Designing a minibinder against a Flavobacterium WGR domain-containing protein

How does one protein grip another where there is so little side chain to hold? Our site includes a strand rich in glycine and serine, with a scattering of hydrophobic and charged groups on and around it. Any polar group that a binder covers must give up its water, and the new contacts have to repay that cost.

The target is a WGR domain-containing protein from Flavobacterium, possibly a single domain of it, with this sequence: MLKLYKLTDNQLHYWETWNKDQKTAIVHWGIVGQRGQDKEVKDGLFSNFRKTVQKEINKKLKDGYTEFNEDKLFFLEIEYKIEGFGTEQDLDKRHRLESKLDGILGWTGLGHTDGGSIGSGTMEAGCIVVDFEIAKKVIEVNLKNTEFADYTRIYKIDNQ

We start from this 63-residue minibinder: METYTVEIDGLKIKLPKETPKIKPYVRKNELYVDVNGVIYKLKSLKSDVILIDSDGNEQKLPF

Predicted complex (target, then binder):
Amino acid sequence: MLKLYKLTDNQLHYWETWNKDQKTAIVHWGIVGQRGQDKEVKDGLFSNFRKTVQKEINKKLKDGYTEFNEDKLFFLEIEYKIEGFGTEQDLDKRHRLESKLDGILGWTGLGHTDGGSIGSGTMEAGCIVVDFEIAKKVIEVNLKNTEFADYTRIYKIDNQ
Amino acid sequence: METYTVEIDGLKIKLPKETPKIKPYVRKNELYVDVNGVIYKLKSLKSDVILIDSDGNEQKLPF
């Protein structure tokens, strides 16, 4: 899996690729926060899909796409009210939320989940994202009208 | 007012008489617990965080 980014005209663009199976790669691209577009890359009669993907990677690198600077990542939490130290049902809900968030963040080029917490009257799902304000808005839209809509806040966490 | 002890990787931490604020969390695949603002890093994700009340009753905390 490879994820590349480029800031163009004040918009962060992403381009990523991963293997769907042993014969197929997925290429997925767009503007961070948007579903974007995807395509399959397969072996052709005279072509190897891995070579085809590598040519696309080299072209993106030449166009100024790079891996994201880890020092500029945001860590955010989505907070829920619970009773006391929480229950198995609370923990199960957070795990289902984490799975949904990985889908939301992955398909919008935003990032991925990173752990969670539970206790002292709240529980939190953690995420690492390339842009906080975009991630917050995308999460709010995608959690609306779901069992996860009852969060109390979505906020940045200061690093460690 | 009850007095609590938290046990983390064999370490017993006696808490003051106030209501304890104990919050386990996972970050970057490592387990931590915040005990009244003091952060402890646990040995593994398989570690237990055990709350012990004044009667000696034990409760394994989720995370």
């Amino acid at each position: 899996m490879l994820k590349l980014y480029k800031l163009t005209d004040n918009q962060l663009h992403y381009w990523e690729t991963w293997n769907k199976d042993q014969k197929t790669a997925i290429v997925h691209w767009g503007i961070v926060g948007q579903r974007g577009q995807d395509k399959e890359v397969k072996d052709g009669l005279f072509s190897n899909f891995r070579k085809t993907v590598q040519k696309e990677i080299n072209k993106k690198l030449k166009d100024g796409y790079t891996e994201f600077n880890e020092d500029k990542l945001f860590f955010l939490e989505i907070e829920y009210k619970i009773e006391g130290f929480g229950t198995e049902q609370d923990l199960d809900k957070r795990h289902r939320l984490e799975s949904k968030l990985d889908g939301i963040l992955g398909w919008t080029g935003l990032g991925h989940t990173d752990g969670g917490s539970i206790g002292s009257g709240t529980m939190e799902a953690g995420c690492i994202v390339v842009d906080f304000e975009i991630a917050k808005k995308v999460i709010e839209v995608n959690l609306k009208n779901t069992e996860f809509a009852d969060y109390t806040r979505i906020y940045k966490i200061d690093n460690q | 007012m009850e007095t609590y002890t938290v046990e983390i990787d064999g370490l017993k931490i006696k808490l003051p008489k106030e209501t304890p604020k104990i919050k386990p969390y996972v970050r970057k695949n490592e387990l931590y617990v915040d005990v009244n603002g003091v952060i402890y890093k646990l040995k593994s994700l398989k570690s237990d965080v055990i709350l012990i009340d004044s009667d000696g009753n034990e409760q394994k905390l989720p995370f």

All the structures and binding effects here are predicted by computation, and none is measured in a laboratory. Each round makes one substitution in the best binder so far, the incumbent, and is judged against it. Only a variant that ranks higher takes its place.

We begin with K23→N, in the binder's third strand. The starting design has no reliable placement on the target, so we cannot say what this lysine touches. The variant ranks lower, and lysine stays. Asparagine is shorter and uncharged, but the variant cannot be placed either, which leaves no contacts to explain the result.

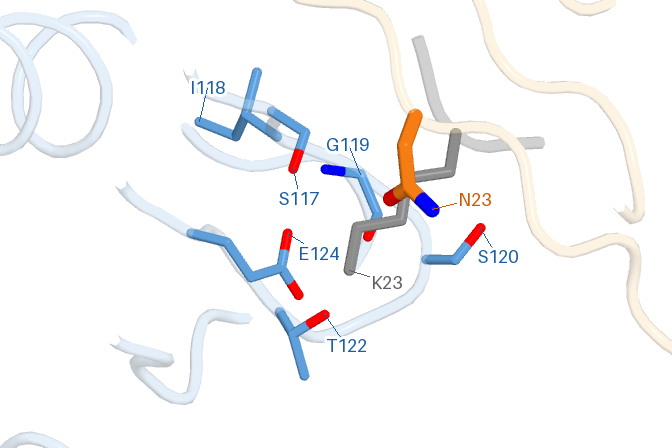
K23→N, with the old side chain in gray, the new one in orange, and target residues S117 to S120, T122 and E124 in blue. Each close-up shows one of several predicted models, with close polar atoms joined by dashes; the discussion ignores those that don't recur across predictions.

Round two moves next door with I22→V, where the isoleucine's partners are likewise unknown. The substitution is predicted to be neutral, and we keep the starting design. Removing a methyl group leaves the binding geometry as uncertain as before.

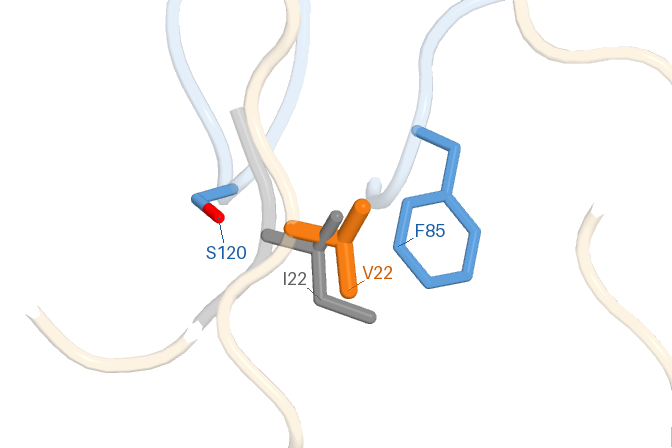
I22→V, shown with target residues F85 and S120.

Round three is K21→Y, in the loop just before that strand, again with no dependable contacts for the old residue. Predicted affinity is higher, and this variant becomes the incumbent. The binder now takes a well-defined position, with Y21 resting against the target's S120. A broad ring may cover this small loop residue better than a flexible, charged lysine can.

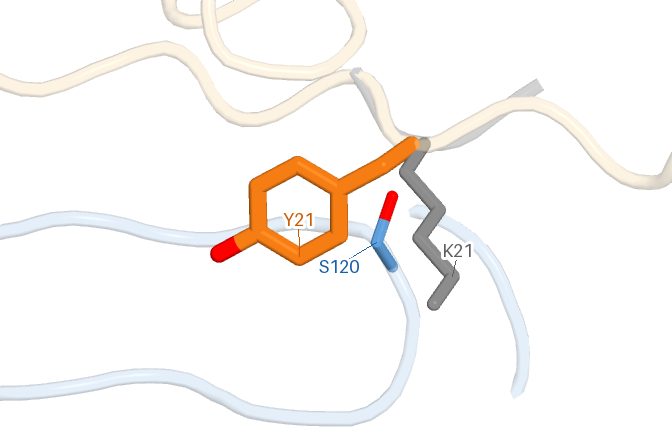
K21→Y beside the target's S120.

Next comes V26→L, in the third strand, where the valine's backbone is hydrogen-bonded to the backbone of target G116. The variant comes out behind in the prediction and is set aside. Leucine keeps that bond, although one from the backbone of binder F63 to target R94 disappears. Valine branches at its beta carbon, which favors an extended strand, and leucine, branching farther out, may support that shape less well.

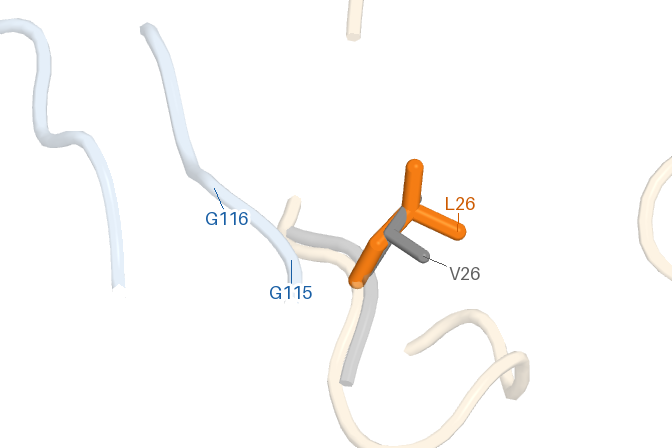
V26→L, with target residues G115 and G116.

In round five, Y25→I replaces a third-strand tyrosine that lies against target S117. This is predicted to be advantageous, so I25 joins Y21 in the incumbent. Isoleucine still touches S117, while binder P62 loses its contact with target I118. Since no new partner accounts for the gain, the cause may be a better local fit or isoleucine's preference for strands.

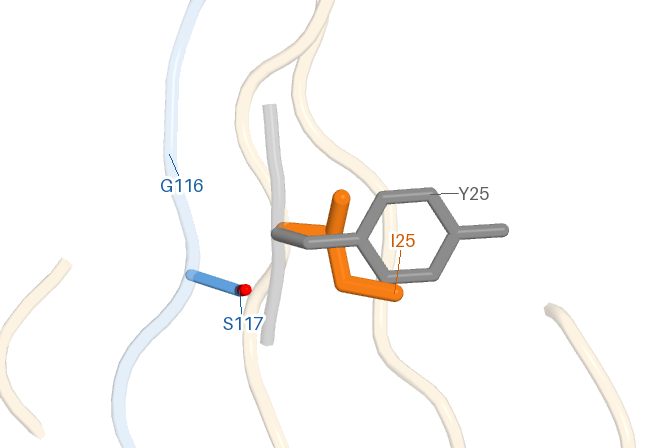
Y25→I, with target residues G116 and S117.

Round six stays here with I25→F, exchanging the isoleucine on target S117 for an aromatic ring. Predicted affinity is lower, and I25 remains. Phenylalanine also meets S117, so the partner alone tells us little. Both aromatic residues trail isoleucine, however, which suggests that the drawback of tyrosine is its ring more than its hydroxyl.

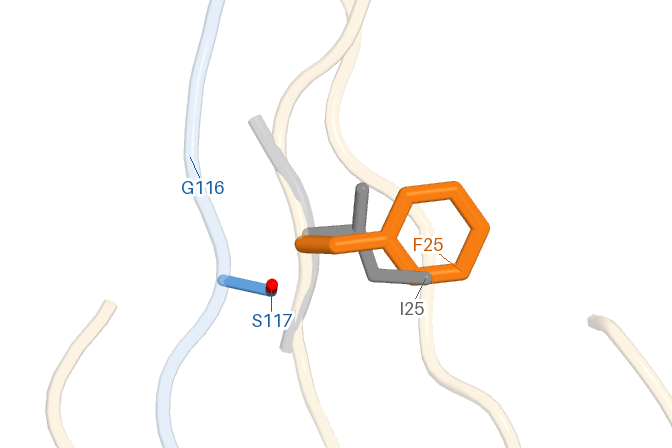
I25→F near the target's G116 and S117.

With K23→A we return to a lysine whose surroundings we can now describe. It runs along target S117, I118 and G119, hydrogen-bonds to the backbone and side chain of T122, and forms a salt bridge with E124. The substitution is predicted to be severely damaging and is dropped. Alanine touches only G119. It is probably too short for the packing, and it has nothing to offer the polar groups beyond.

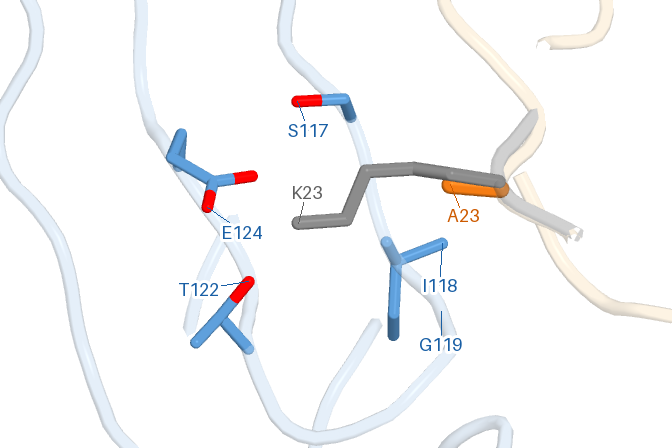
K23→A, with target residues S117, I118, G119, T122 and E124.

Round eight, K23→M, gives the same position a long, uncharged chain in place of the lysine that reaches target T122 and E124. The variant ranks lower, so the incumbent holds. Methionine preserves the packing along S117, I118 and G119, but loses the hydrogen bonds and the salt bridge. The penalty is smaller than with alanine, suggesting that lysine's hydrocarbon stem and charged tip both contribute.

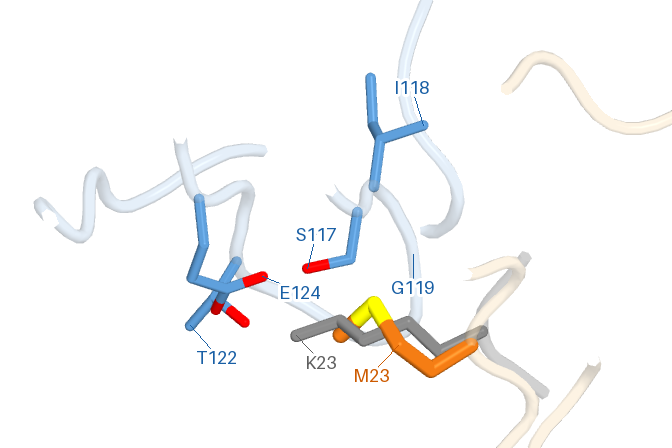
K23→M alongside the target's S117 to G119, T122 and E124.

Round nine is K23→L, putting a branched hydrophobic residue where lysine lies along the target strand and pairs with E124. Predicted affinity is far lower, and we retain lysine. The binder no longer has a trustworthy position on the target. Leucine lacks the charge, and its shorter, forked shape may imitate the lysine stem less well than methionine does.

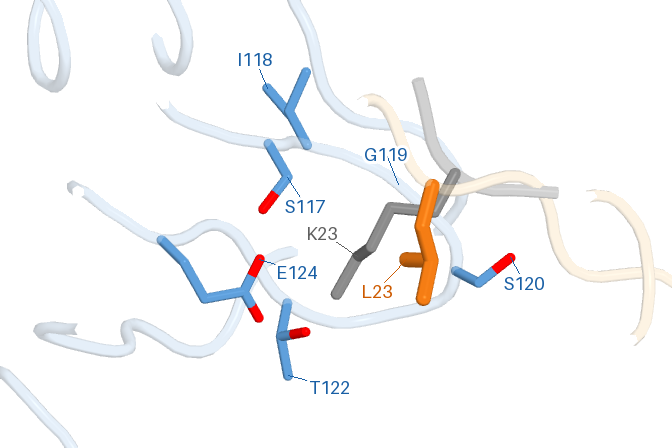
K23→L laid onto the incumbent's pose, with target residues S117 to S120, T122 and E124.

In round ten, P20→A changes a binder loop proline that only grazes target F85 and S120. The substitution is predicted to be beneficial, and A20 is carried forward with Y21 and I25. Alanine itself just brushes S120, but elsewhere binder Y4 now settles against target F85, and binder P62 regains target I118. The benefit is plausibly indirect: freeing the backbone from the proline ring may let other parts of the binder seat better.

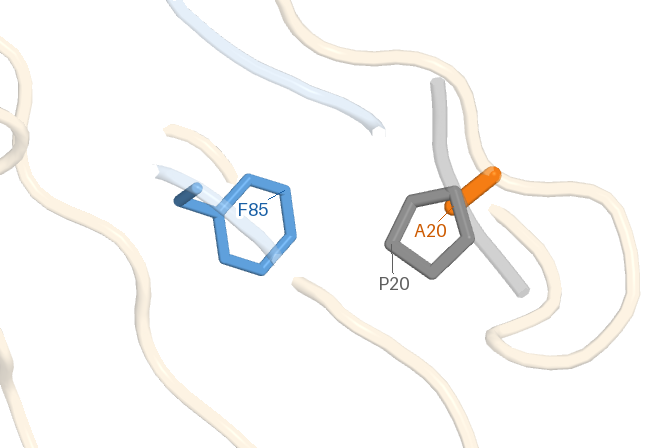
P20→A, shown with target residue F85.

Now consider Y4→S, in the binder's first strand, where the tyrosine leans on target F85. The variant falls far behind in the prediction, and Y4 stays. With serine, no binding arrangement can be assigned with confidence. A hydroxyl is still present, so the likely loss is the large ring that covers the target's phenylalanine.

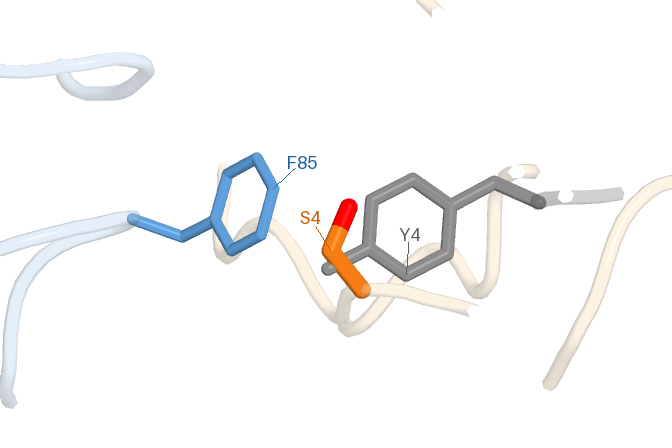
Y4→S laid onto the incumbent's pose, with target residue F85.

Round twelve makes R27→V at the end of the third strand, where arginine lies against target F75. This is predicted to be deleterious and is not kept. Valine makes only glancing contact with target D114 and G115. Binder Y4 also leaves target F85, and the backbone of binder K28 loses its hydrogen bond to D114. Valine generally suits strands, but this position seems to need arginine's reach toward the aromatic ring.

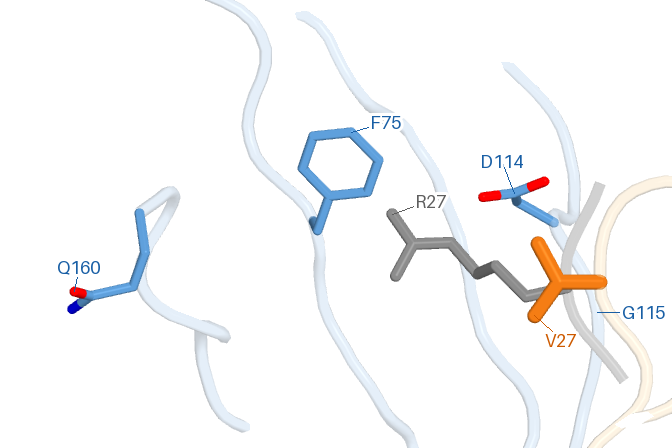
R27→V, with target residues F75, D114, G115 and Q160.

Round thirteen, V26→N, puts a polar side chain on the residue whose backbone pairs with target G116. The variant ranks far lower, leaving the incumbent in place. Asparagine finds no stable contact, and the binder shifts: its K23 comes off target I118, its R27 comes off target F75, and its K28 loses the bond to target D114. Asparagine is a poor strand former and costly to bury, and either property could unsettle the pairing.

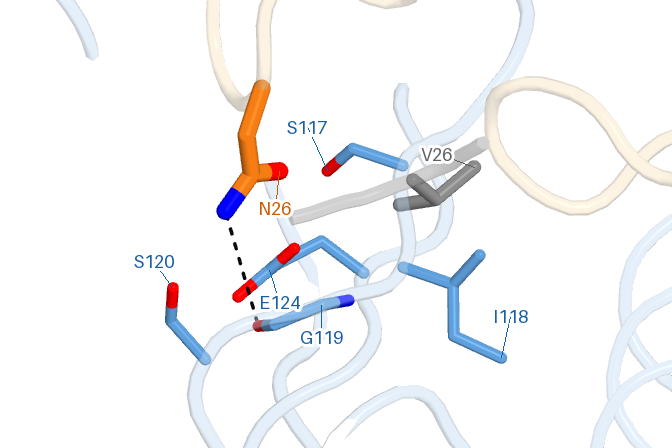
V26→N, with the old binder laid onto the new pose and target residues S117 to S120 and E124 drawn.

Near the binder's C terminus, L61→E changes a loop leucine that contacts target F85. The substitution is predicted to be strongly deleterious, so leucine stays. The glutamate variant cannot be placed reliably. A reasonable reading is that a carboxylate beside this nonpolar ring would shed water without gaining a partner in return.

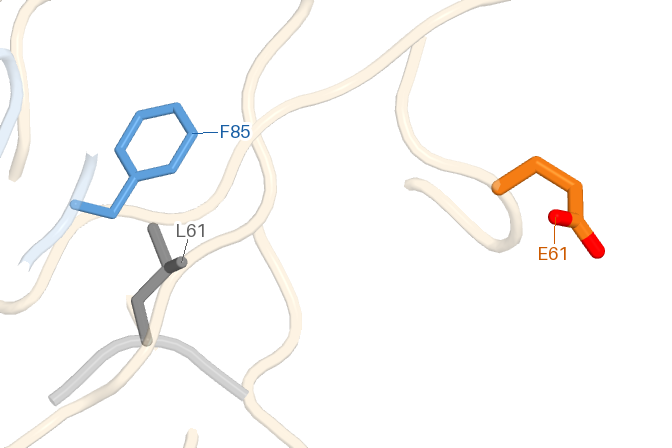
L61→E laid onto the incumbent's pose, beside the target's F85.

Round fifteen is P24→V, at a third-strand proline whose backbone hydrogen-bonds to that of target I118. It is predicted to be tolerated, with no clear gain, and the incumbent keeps proline. Valine preserves the bond, and a backbone-to-backbone bond appears between binder I22 and target S120. Position 24 seems to work mainly through its main chain, and an added hydrogen bond need not improve the ranking.

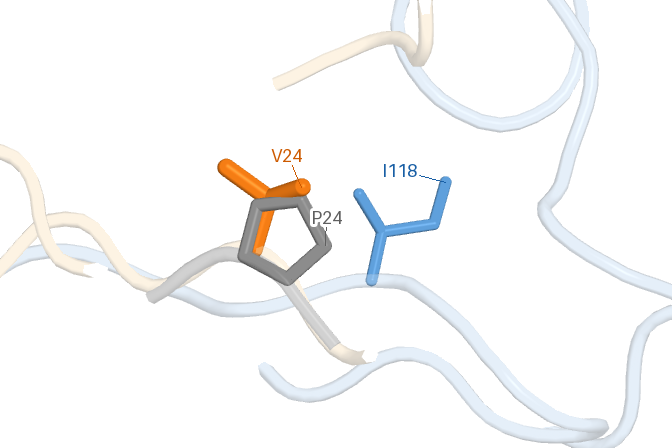
P24→V, shown with target residue I118.

In round sixteen, V26→I adds a methyl group to the valine paired with target G116. Predicted affinity is about the same, so V26 remains. Isoleucine holds the backbone bond and also touches target G115. Taken with leucine and asparagine, this points to a preference for a hydrophobic, beta-branched residue.

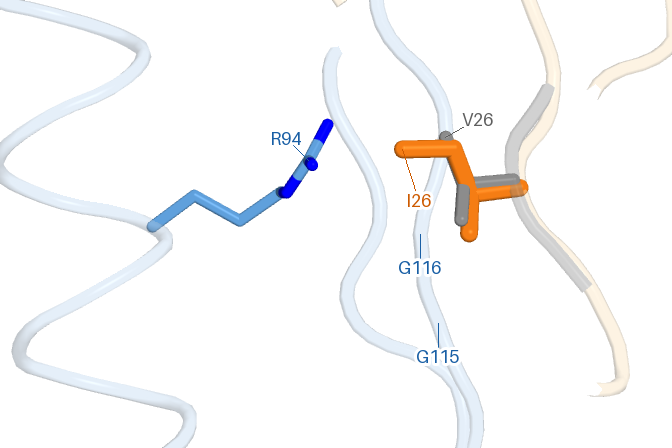
V26→I, with target residues R94, G115 and G116.

Round seventeen, Y4→Q, replaces the tyrosine on target F85 with a flexible amide side chain. Predicted affinity is much lower, and the variant is discarded. As with serine, the binder's position becomes uncertain. The extra length does not rescue a polar residue here, which strengthens the inference that the ring matters, whether for covering F85 or for supporting the binder's own fold.

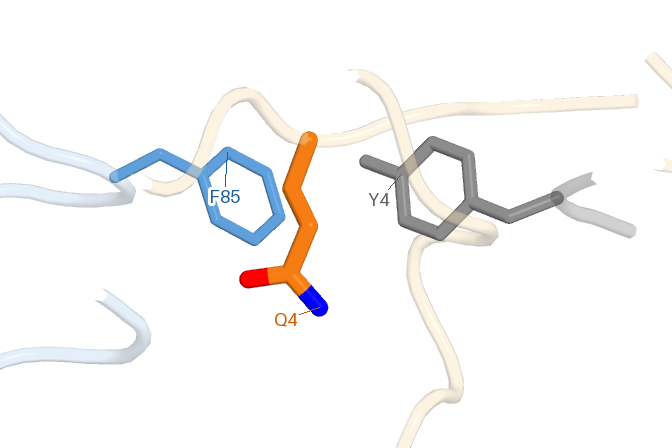
Y4→Q laid onto the incumbent's pose, with target residue F85.

Round eighteen makes K23→L again, now in the incumbent carrying A20. Here lysine lies along target S117, I118 and G119, hydrogen-bonds to T122 and the G119 backbone, and pairs with E124. The variant again comes out far behind in the prediction and is dropped. This time it can be placed, and leucine keeps the packing while losing the hydrogen bonds and salt bridge. Nonpolar contact alone apparently cannot replace lysine.

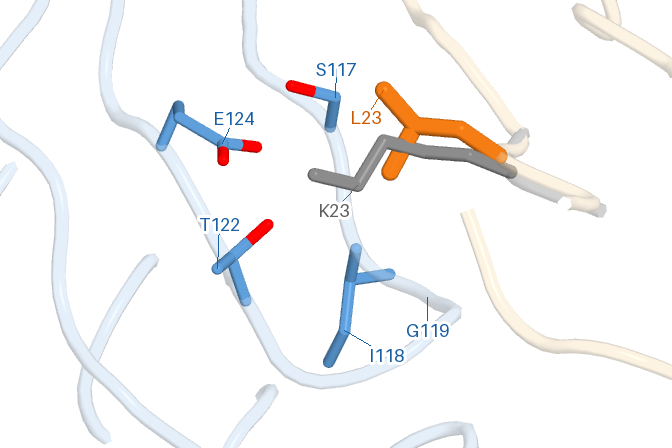
K23→L, with target residues S117, I118, G119, T122 and E124.

In round nineteen, F63→W enlarges the binder's terminal phenylalanine, which only skims target L91, R94 and I118. The change is predicted to be neutral, and F63 stays. Tryptophan hydrogen-bonds to R94 through its backbone, and binder V26 gains contact with target G115. The larger ring finds no firm packing of its own, which may be why it adds nothing.

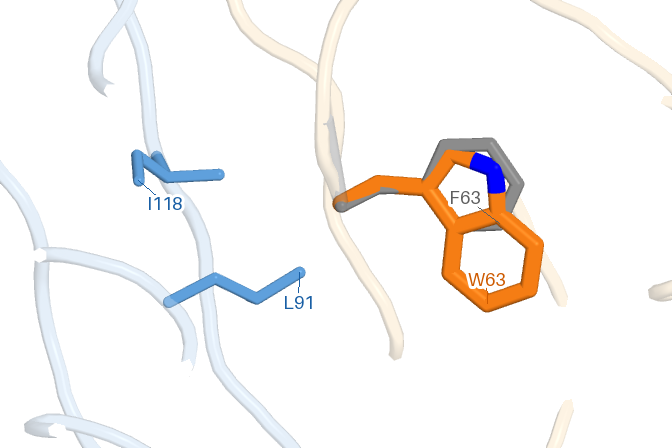
F63→W, with target residues L91 and I118.

The best design of the series therefore carries P20→A, K21→Y and Y25→I. It ranks far higher than the start, and its interface is predicted with confidence. Its sequence is: METYTVEIDGLKIKLPKETAYIKPIVRKNELYVDVNGVIYKLKSLKSDVILIDSDGNEQKLPF

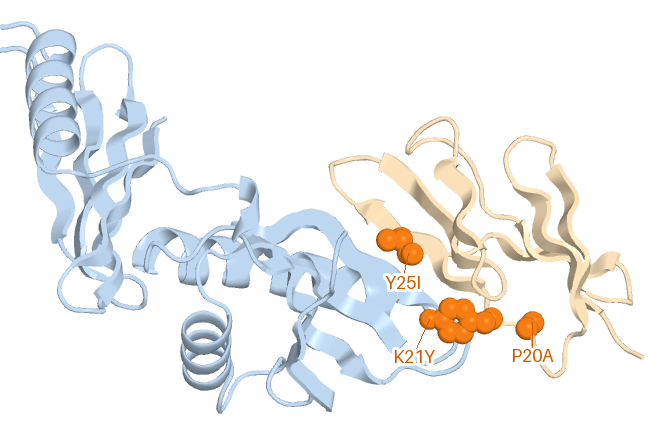
The whole final complex, with the target in pale blue, the binder in pale orange, and the side chains changed by P20→A, K21→Y and Y25→I as orange spheres.

So what does this target want from a binder? The predictions favor a strand laid alongside its own, with the backbones of binder residues 24 and 26 paired to target I118 and G116. Flanking hydrogen bonds run from the backbones of binder I22 and K28 to target S120 and D114. Along this strand, they favor isoleucine over an aromatic ring at 25, and valine or isoleucine over leucine and especially asparagine at 26. Position 24 accepts proline or valine.

They also favor long side chains reaching out from that strand. Lysine at 23 outranks every replacement tried, probably because it both packs along the target and brings a positive charge to T122 and E124. Arginine at 27 reaches target F75 where valine does not. In the loop before the strand, alanine is preferred to proline at 20, and tyrosine to lysine at 21, against target S120.

Finally, the predictions favor a hydrophobic cradle for target F85, made of binder Y4, I22, L51 and L61. The largest predicted losses come from putting a nonaromatic polar residue at 4, glutamate at 61, asparagine at 26, or alanine or leucine at 23, and those are the substitutions most worth avoiding.